The target is the NADPH-dependent FMN reductase of Bacillus inaquosorum.

Target sequence: METKINIVALSGSSRKKSSTQKALNSLKKFMPNGVEYEIYNGIEKLPHFNRDLDSDKPPVEVQVYRESLSRADGVIICTPEYIKGVPGVLKNALEWLVSSAELYSKPVAVITEFM

Starting binder sequence: GYLFVNYIYFKKNKVEVVAVPLPYNDDNLKKALTLLLKKVKAEKTNPDDTDEIIELLEKAAEASKKNPGSVSEKRLKAQSKGIKNFFFEILLNR

Here is the predicted structure of the unmutated complex.
Amino acid sequence: METKINIVALSGSSRKKSSTQKALNSLKKFMPNGVEYEIYNGIEKLPHFNRDLDSDKPPVEVQVYRESLSRADGVIICTPEYIKGVPGVLKNALEWLVSSAELYSKPVAVITEFM
Amino acid sequence: GYLFVNYIYFKKNKVEVVAVPLPYNDDNLKKALTLLLKKVKAEKTNPDDTDEIIELLEKAAEASKKNPGSVSEKRLKAQSKGIKNFFFEILLNR
């Protein structure tokens, strides 16, 4: 059996026709054999990060999100240019991954689009 | 336009960040993906040899083409610094 590579992608924009969404969709055609590619939709549905909620039983949306990132061997993030690095929705999503360490040992590519 | 790709890797209490500016086109989107996949494959087979991937990324950054009239160097540096600082803060400041 061949070992498959799982890539999960996050967009810094919730708009379906945004340039970041279009870039992530364009990557689908470049995925070689043996690579599974998932664009995670739903980071805007994550509750605002709160250390009090980061417990043994975090919100269900966080549990589902963490499970998706746990399967990833690598992560792609596509974001527009933003003054403080990443948009707030991405900042919130990534803060939920700190204590559970989904990004440990996982290569990440953050693709910034400049207009 | 331009793509600016930060390659981030957190392991053993270290965060590595490499910045690769690329003109925005399909070939460079594919290149960004290919470099990520090389790092993923290296991590799966020999996690101790990450320095070669960093050198490859730095060579790609040198070879990148510049689109005249596109994003200024000042904006690229500010964005890269912002992303680097953000990931250092969340991954190292536990």
């Amino acid at each position: 059996m061949e070992t498959k590579i799982n890539i999960v992608a996050l967009s810094g924009s919730s708009r379906k026709k945004s340039s970041t969404q279009k870039a992530l969709n364009s990557l689908k055609k470049f995925m070689p054999n043996g690579v599974e590619y998932e664009i995670y939709n739903g980071i805007e549905k994550l509750p605002h990060f709160n250390r009090d909620l980061d417990s043994d039983k975090p919100p269900v949306e966080v549990q589902v999100y963490r499970e998706s990132l746990s399967r990833a061997d690598g992560v792609i993030i596509c974001t527009p240019e933003y003054i403080k690095g990443v948009p707030g929705v991405l900042k919130n999503a990534l803060e939920w991954l700190v204590s559970s360490a989904e990004l440990y040992s996982k290569p990440v590519a953050v693709i910034t689009e400049f207009m | 336009g331009y793509l600016f790709v930060n390659y981030i890797y957190f392991k053993k209490n270290k965060v590595e960040v490499v910045a690769v500016p690329l003109p925005y086109n399909d070939d460079n989107l594919k290149k960004a993906l290919t470099l990520l996949l090389k790092k993923v494959k290296a991590e799966k087979t020999n996690p101790d040899d990450t320095d070669e991937i960093i050198e490859l990324l730095e060579k790609a950054a040198e070879a990148s083409k510049k689109n005249p009239g596109s994003v200024s160097e000042k904006r690229l540096k500010a964005q890269s610094k912002g992303i680097k600082n953000f990931f250092f803060e969340i991954l190292l400041n536990r």

Every structure here, and every gain, loss or tie in binding, is a computational estimate rather than a measurement.

## Trial 1

Q: The starting binder is the first template. What happens with F to I at position 10, V to I at position 40 and F to Y at position 86?

A: The design is predicted to bind worse, so the template stays. Binder I10 keeps the strand contacts with target Y104 and S105. Helical I40 reaches further, to target I7 and G74, and Y86 adds a hydrogen bond to the backbone of target K91. Elsewhere, binder K11 loses target Y104. Added contacts do not guarantee a gain, and no single change can be blamed.

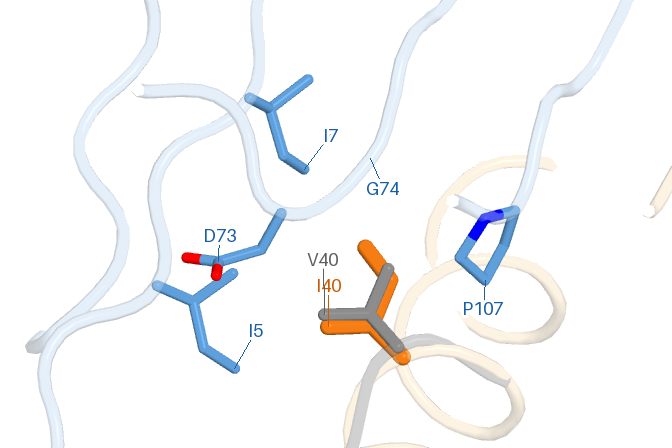
V to I at position 40 near target I5, I7, D73, G74 and P107, with the old side chain gray, the new one orange and target residues blue. In every panel, a dashed line is a polar contact in that particular model; only those that persist from model to model count as bonds in the text.

## Trial 2

Q: What about N to D at position 6, K to E at position 30 and Q to M at position 79?

A: Predicted binding is worse, and the changes are dropped. Binder D6 and E30 keep their contacts with target V110 and F30, respectively. Binder Q79, in the third helix, hydrogen-bonds to target T112 and the backbone of Y82 and G85. Methionine lacks its amide and loses these bonds, a plausible but unisolated cost.

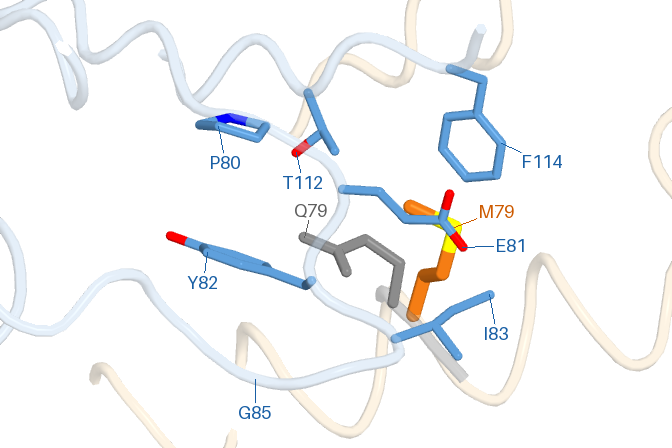
Q to M at position 79, with target Y82, G85, T112 and F114.

## Trial 3

Q: How does I to N at position 8, in the binder's first strand, fare?

A: It is predicted to bind far worse. The backbone hydrogen bond to target V108 survives, but further along, binder K11 and K12 lose target Y104. Asparagine is polar and favors strands less than isoleucine, so it may unsettle the pairing of binder and target strands.

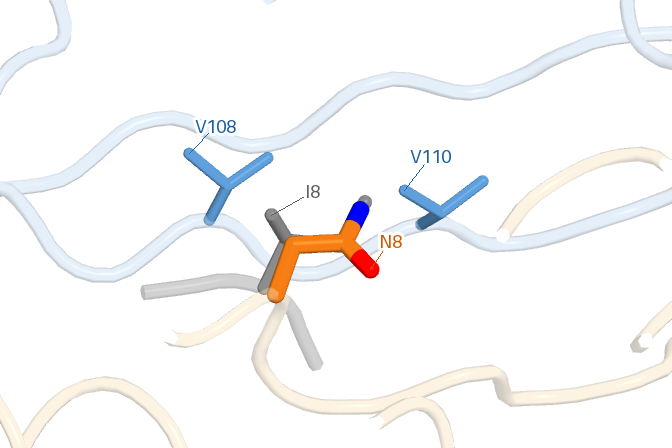
I to N at position 8, beside target V108 and V110.

## Trial 4

Q: And I to A at position 8?

A: This design is predicted to bind worse. The bond to target V108 again holds, while binder F10 and K11 lose target Y104. Alanine is nonpolar but small, which suggests that bulk or strand preference matters too.

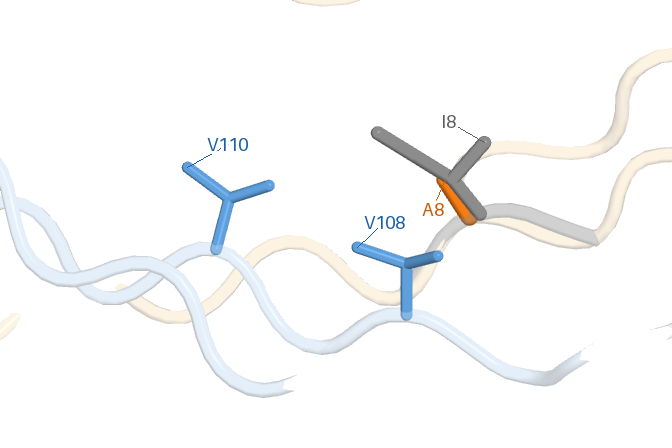
I to A at position 8, beside target V108 and V110.

## Trial 5

Q: What follows from V to L at position 5, I to Y at position 8 and L to M at position 37?

A: The prediction is far worse binding, so the template stands. Binder L5 shifts from target I111 to A109, Y8 lies against target V108 and V110, and helical M37 trades target P32 for I5. Binder F10 and K11 lose target Y104. The large ring may crowd the paired strands, though the other changes could contribute.

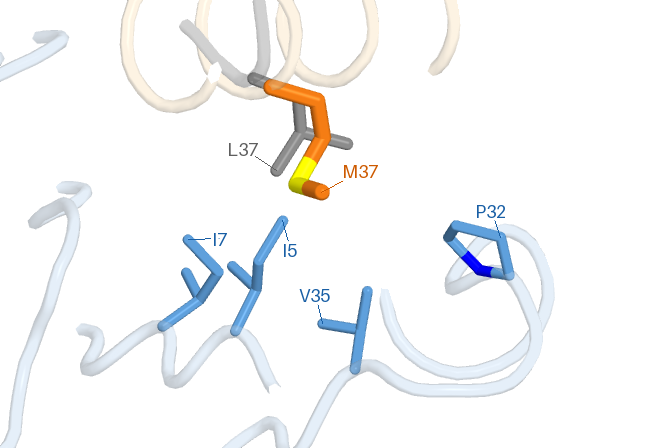
L to M at position 37, among target I5, I7, P32 and V35.

## Trial 6

Q: How about K to L at position 39, V to I at position 40 and L to F at position 91?

A: The combination is predicted to bind better and becomes the template. Binder L39 still rests on target P107, now without a charge, and I40 extends to target I7 and G74. Where binder L91 has no steady contact, F91 reaches target L94, L97, V98 and L103. Covering more hydrophobic surface probably helps, but the credit belongs to the set.

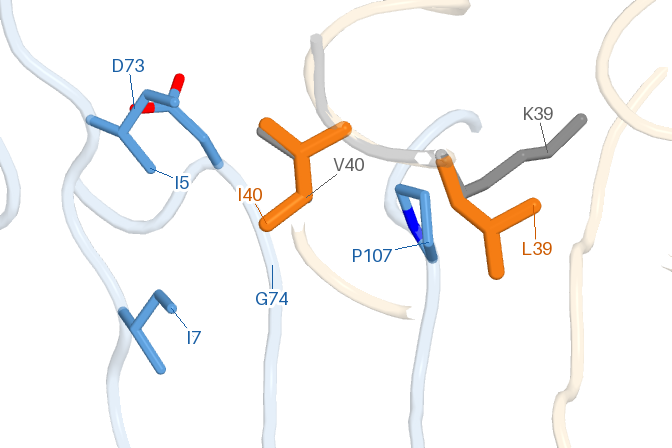
V to I at position 40 and K to L at position 39, with target I5, I7, D73, G74 and P107.

## Trial 7

Q: On this template, what comes of L to M at position 3, F to L at position 10 and D to E at position 26?

A: Predicted binding is about the same, and the template is kept. Binder M3 moves from target E113 to I111, and L10 from target L103 to Y104. Binder E26 retains the salt bridge to target K29. Each change preserves hydrophobicity or charge, which may explain the tie.

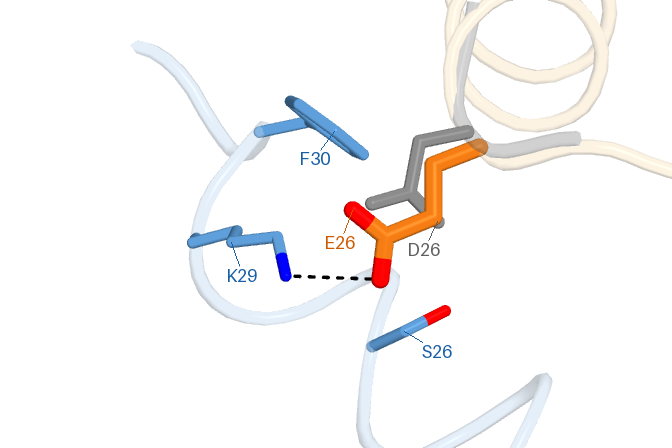
D to E at position 26, with target S26, K29 and F30.

## Trial 8

Q: What does Q to R at position 79 do?

A: It makes no clear predicted difference and is not adopted. Binder R79 stays against target F114 and exchanges a hydrogen bond to target T112 for one to the backbone of Y82. A long polar side chain apparently has alternative partners here.

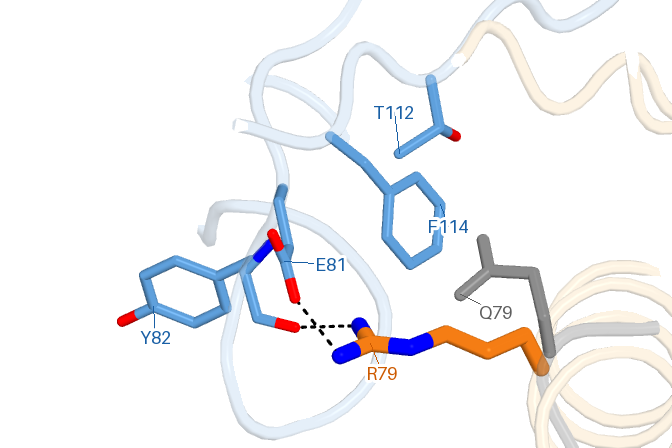
Q to R at position 79, with target E81, Y82, T112 and F114.

## Trial 9

Q: How does L to I at position 3 compare?

A: The two are predicted to bind about equally, so leucine stays. Binder I3 touches target I111 instead of E113. This end of the strand seems to accept either hydrophobic shape.

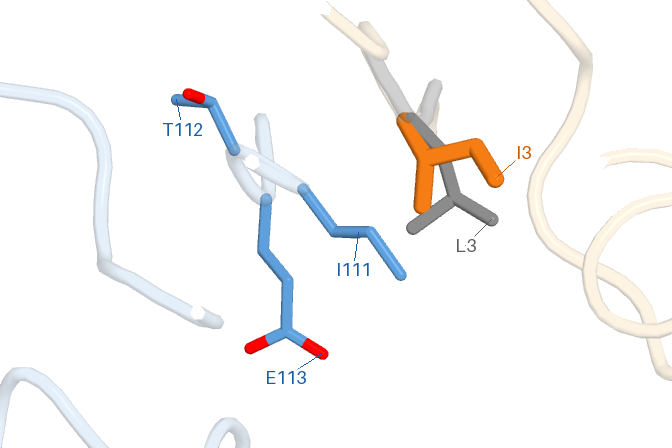
L to I at position 3, beside target I111, T112 and E113.

## Trial 10

Q: What does I to N at position 8 do on the current template?

A: The variant is predicted to bind worse. Its backbone still bonds to target V108, while binder I90 loses target K91 and binder F91 loses target L97. These losses differ from those in trial 3, so the common cause may be asparagine's poor fit beside the target's valines.

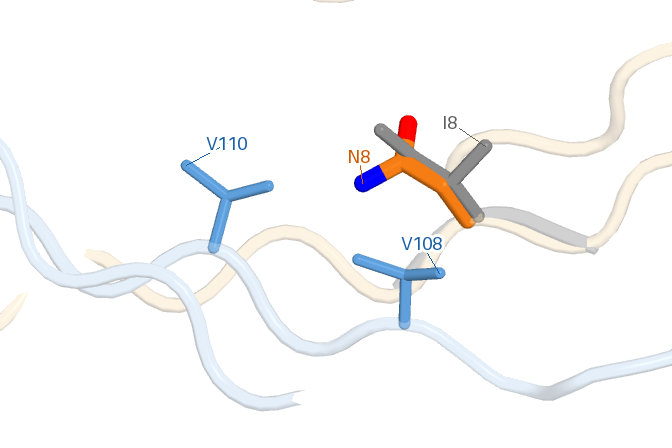
I to N at position 8, next to target V108 and V110.

## Trial 11

Q: What about I to L at position 8, L to V at position 36 and R to K at position 94?

A: Binding is predicted to be roughly unchanged, and none is carried forward. Binder L8 nestles against target V108 and V110. The shorter V36 gives up target I76 and P107 and only grazes A109, while binder K94 remains peripheral. Leucine seems acceptable at position 8, although gains and losses could be cancelling.

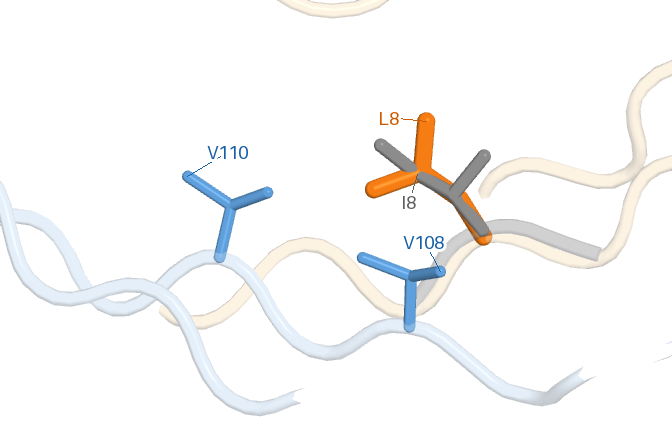
I to L at position 8, with target V108 and V110.

## Trial 12

Q: What results from F to E at position 10, D to I at position 26 and I to Y at position 83?

A: Worse binding is predicted. Binder Y83 settles against target V86 and V110, but I26 cannot form the salt bridge to target K29. Binder E10 loses target L103 and the backbone pairing with S105, though it still hydrogen-bonds to that serine. Either loss could outweigh the tyrosine's contacts.

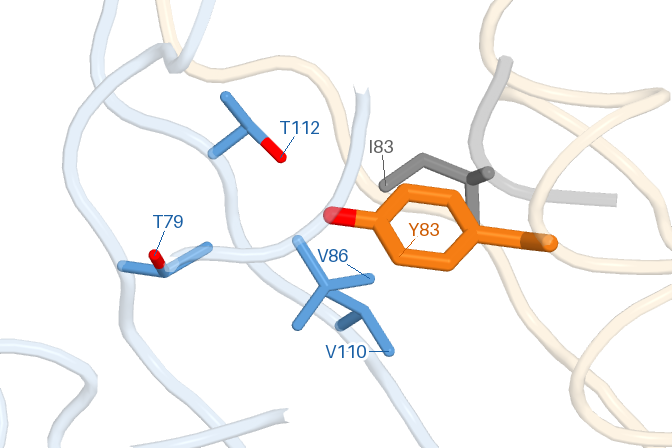
I to Y at position 83, with target T79, V86, V110 and T112.

## Trial 13

Q: How does I to E at position 8 fare?

A: This variant is predicted to bind worse than the template. The backbone bond to target V108 persists, and binder K11 loses target S105. Placing a charge beside target V108 and V110 is probably costly, since neither can compensate it.

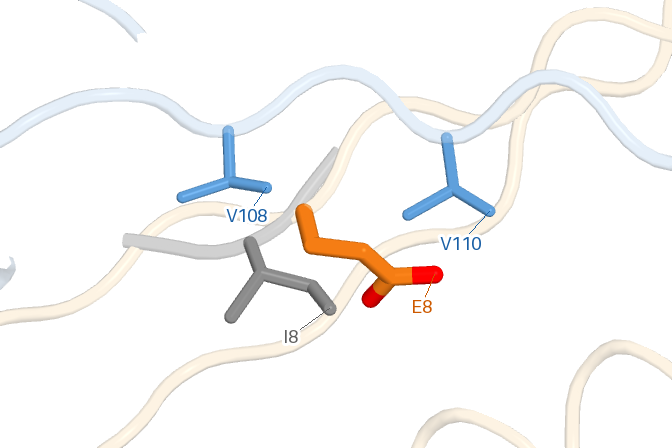
I to E at position 8, beside target V108 and V110.

## Trial 14

Q: What about F to H at position 86, in the third helix?

A: The prediction is a tie, so phenylalanine remains. Binder H86 keeps target V86 and K91 but loses L94. A smaller, more polar ring appears to suffice, perhaps because binder F87 also covers that leucine in the starting design.

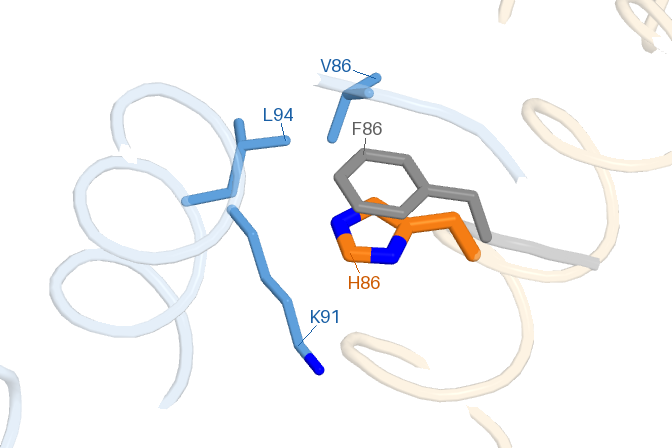
F to H at position 86, with target V86, K91 and L94.

## Trial 15

Q: What happens with F to V at position 4, in the first strand?

A: The design is predicted to bind better and becomes the new template. Binder V4 keeps both the backbone bond to target T112 and the contact with F114, so its own contacts do not explain the gain. Valine's strong preference for strands may steady the pairing. Binder Y24 regains a hydrogen bond to target E113, but it also does so in trials that tie.

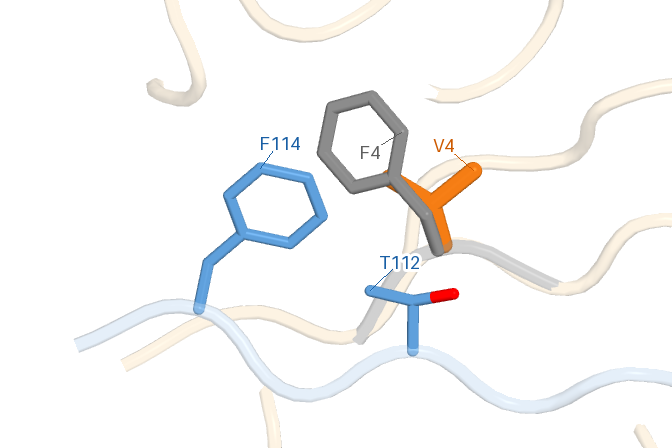
F to V at position 4, beside target T112 and F114.

## Trial 16

Q: What does K to E at position 30 do by itself?

A: Predicted binding holds level, and lysine is kept. Either binder side chain leans on target F30, probably through its carbon stem, making the charge unimportant. This hints that the loss in trial 2 comes from the other changes, though the template differs.

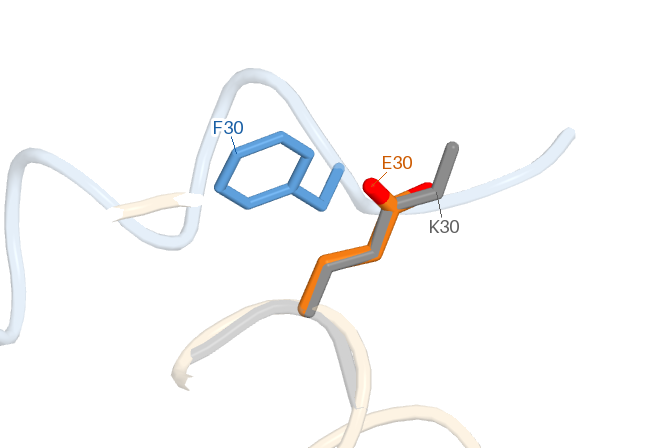
K to E at position 30, against target F30.

## Trial 17

Q: With valine at position 4, how does L to I at position 3 fare?

A: It is predicted to bind about as well and is not adopted. Both binder side chains touch target I111 and E113, consistent with their similar size and chemistry.

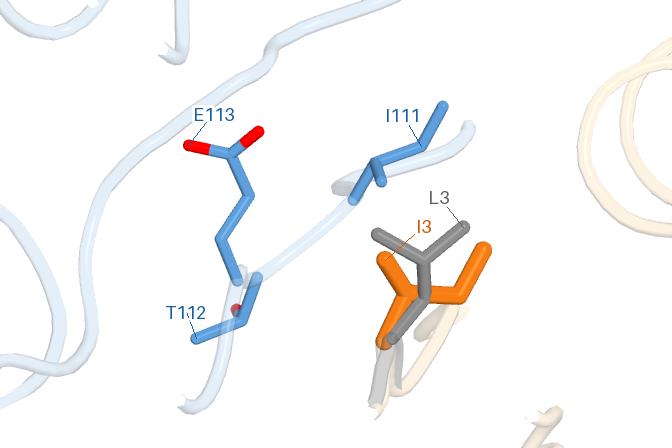
L to I at position 3, next to target I111, T112 and E113.

## Trial 18

Q: What comes of Y to F at position 7, in the same strand?

A: The binder is predicted to bind worse, so tyrosine stays. Both rings rest against target A109, and the contacts leave the loss unexplained. The missing hydroxyl might support the binder's own fold or interact with water.

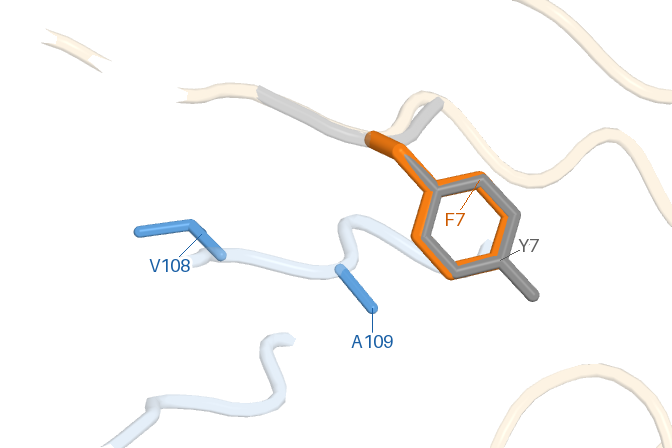
Y to F at position 7, beside target V108 and A109.

## Trial 19

Q: What about Y to L at position 24, in a binder loop?

A: No clear change in binding is predicted, and the template remains. Binder L24 loses the hydrogen bond to target E113 and only brushes that residue. The bond therefore seems dispensable.

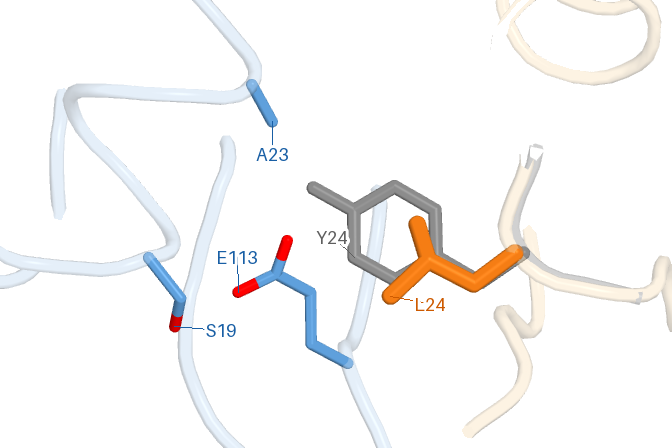
Y to L at position 24, with target S19, A23 and E113.

## What the predictions favor

The best design comes from trial 15 and is predicted to bind better than the start, with a confidently modelled interface. It carries F to V at position 4, K to L at position 39, V to I at position 40 and L to F at position 91.

Final binder sequence: GYLVVNYIYFKKNKVEVVAVPLPYNDDNLKKALTLLLKLIKAEKTNPDDTDEIIELLEKAAEASKKNPGSVSEKRLKAQSKGIKNFFFEIFLNR

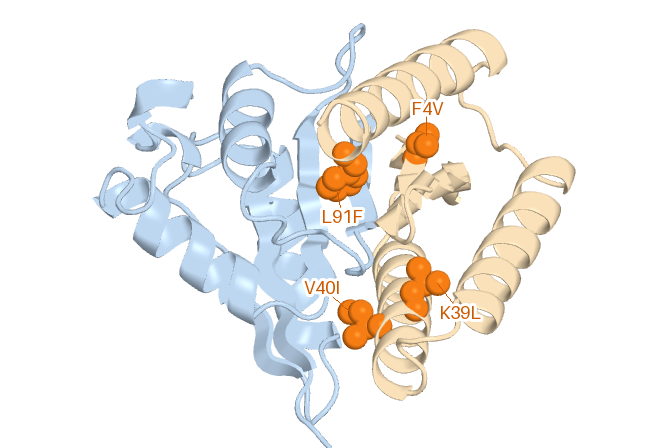
The whole final complex, with the target pale blue, the binder pale orange and side chains that differ from the start as orange spheres.

The predictions favor a binder strand whose positions 2, 4, 6, 8 and 10 pair through the backbone with target F114, T112, V110, V108 and S105. Valine is preferred to phenylalanine at position 4, and tyrosine to phenylalanine at position 7. Position 8 wants a medium-sized hydrophobic side chain, isoleucine or perhaps leucine. Avoid alanine, asparagine and glutamate there, and be wary of tyrosine.

Two helices flank the strand. In the first, hydrophobic positions 33, 36, 37, 39 and 40 cover target F30, V35, I5, I7 and P107, while binder D26 and K44 form salt bridges with target K29 and D73. In the other, binder F86, F87, I90 and F91 cover the surface around target L94 and L103. Binder L39, I40 and F91 are favored as a group.

Positions 3, 24, 30 and 86 tolerate the substitutions tried alone. It seems safest to keep position 10 hydrophobic, position 26 acidic and position 79 able to hydrogen-bond, though the evidence against the alternatives comes only from combined changes.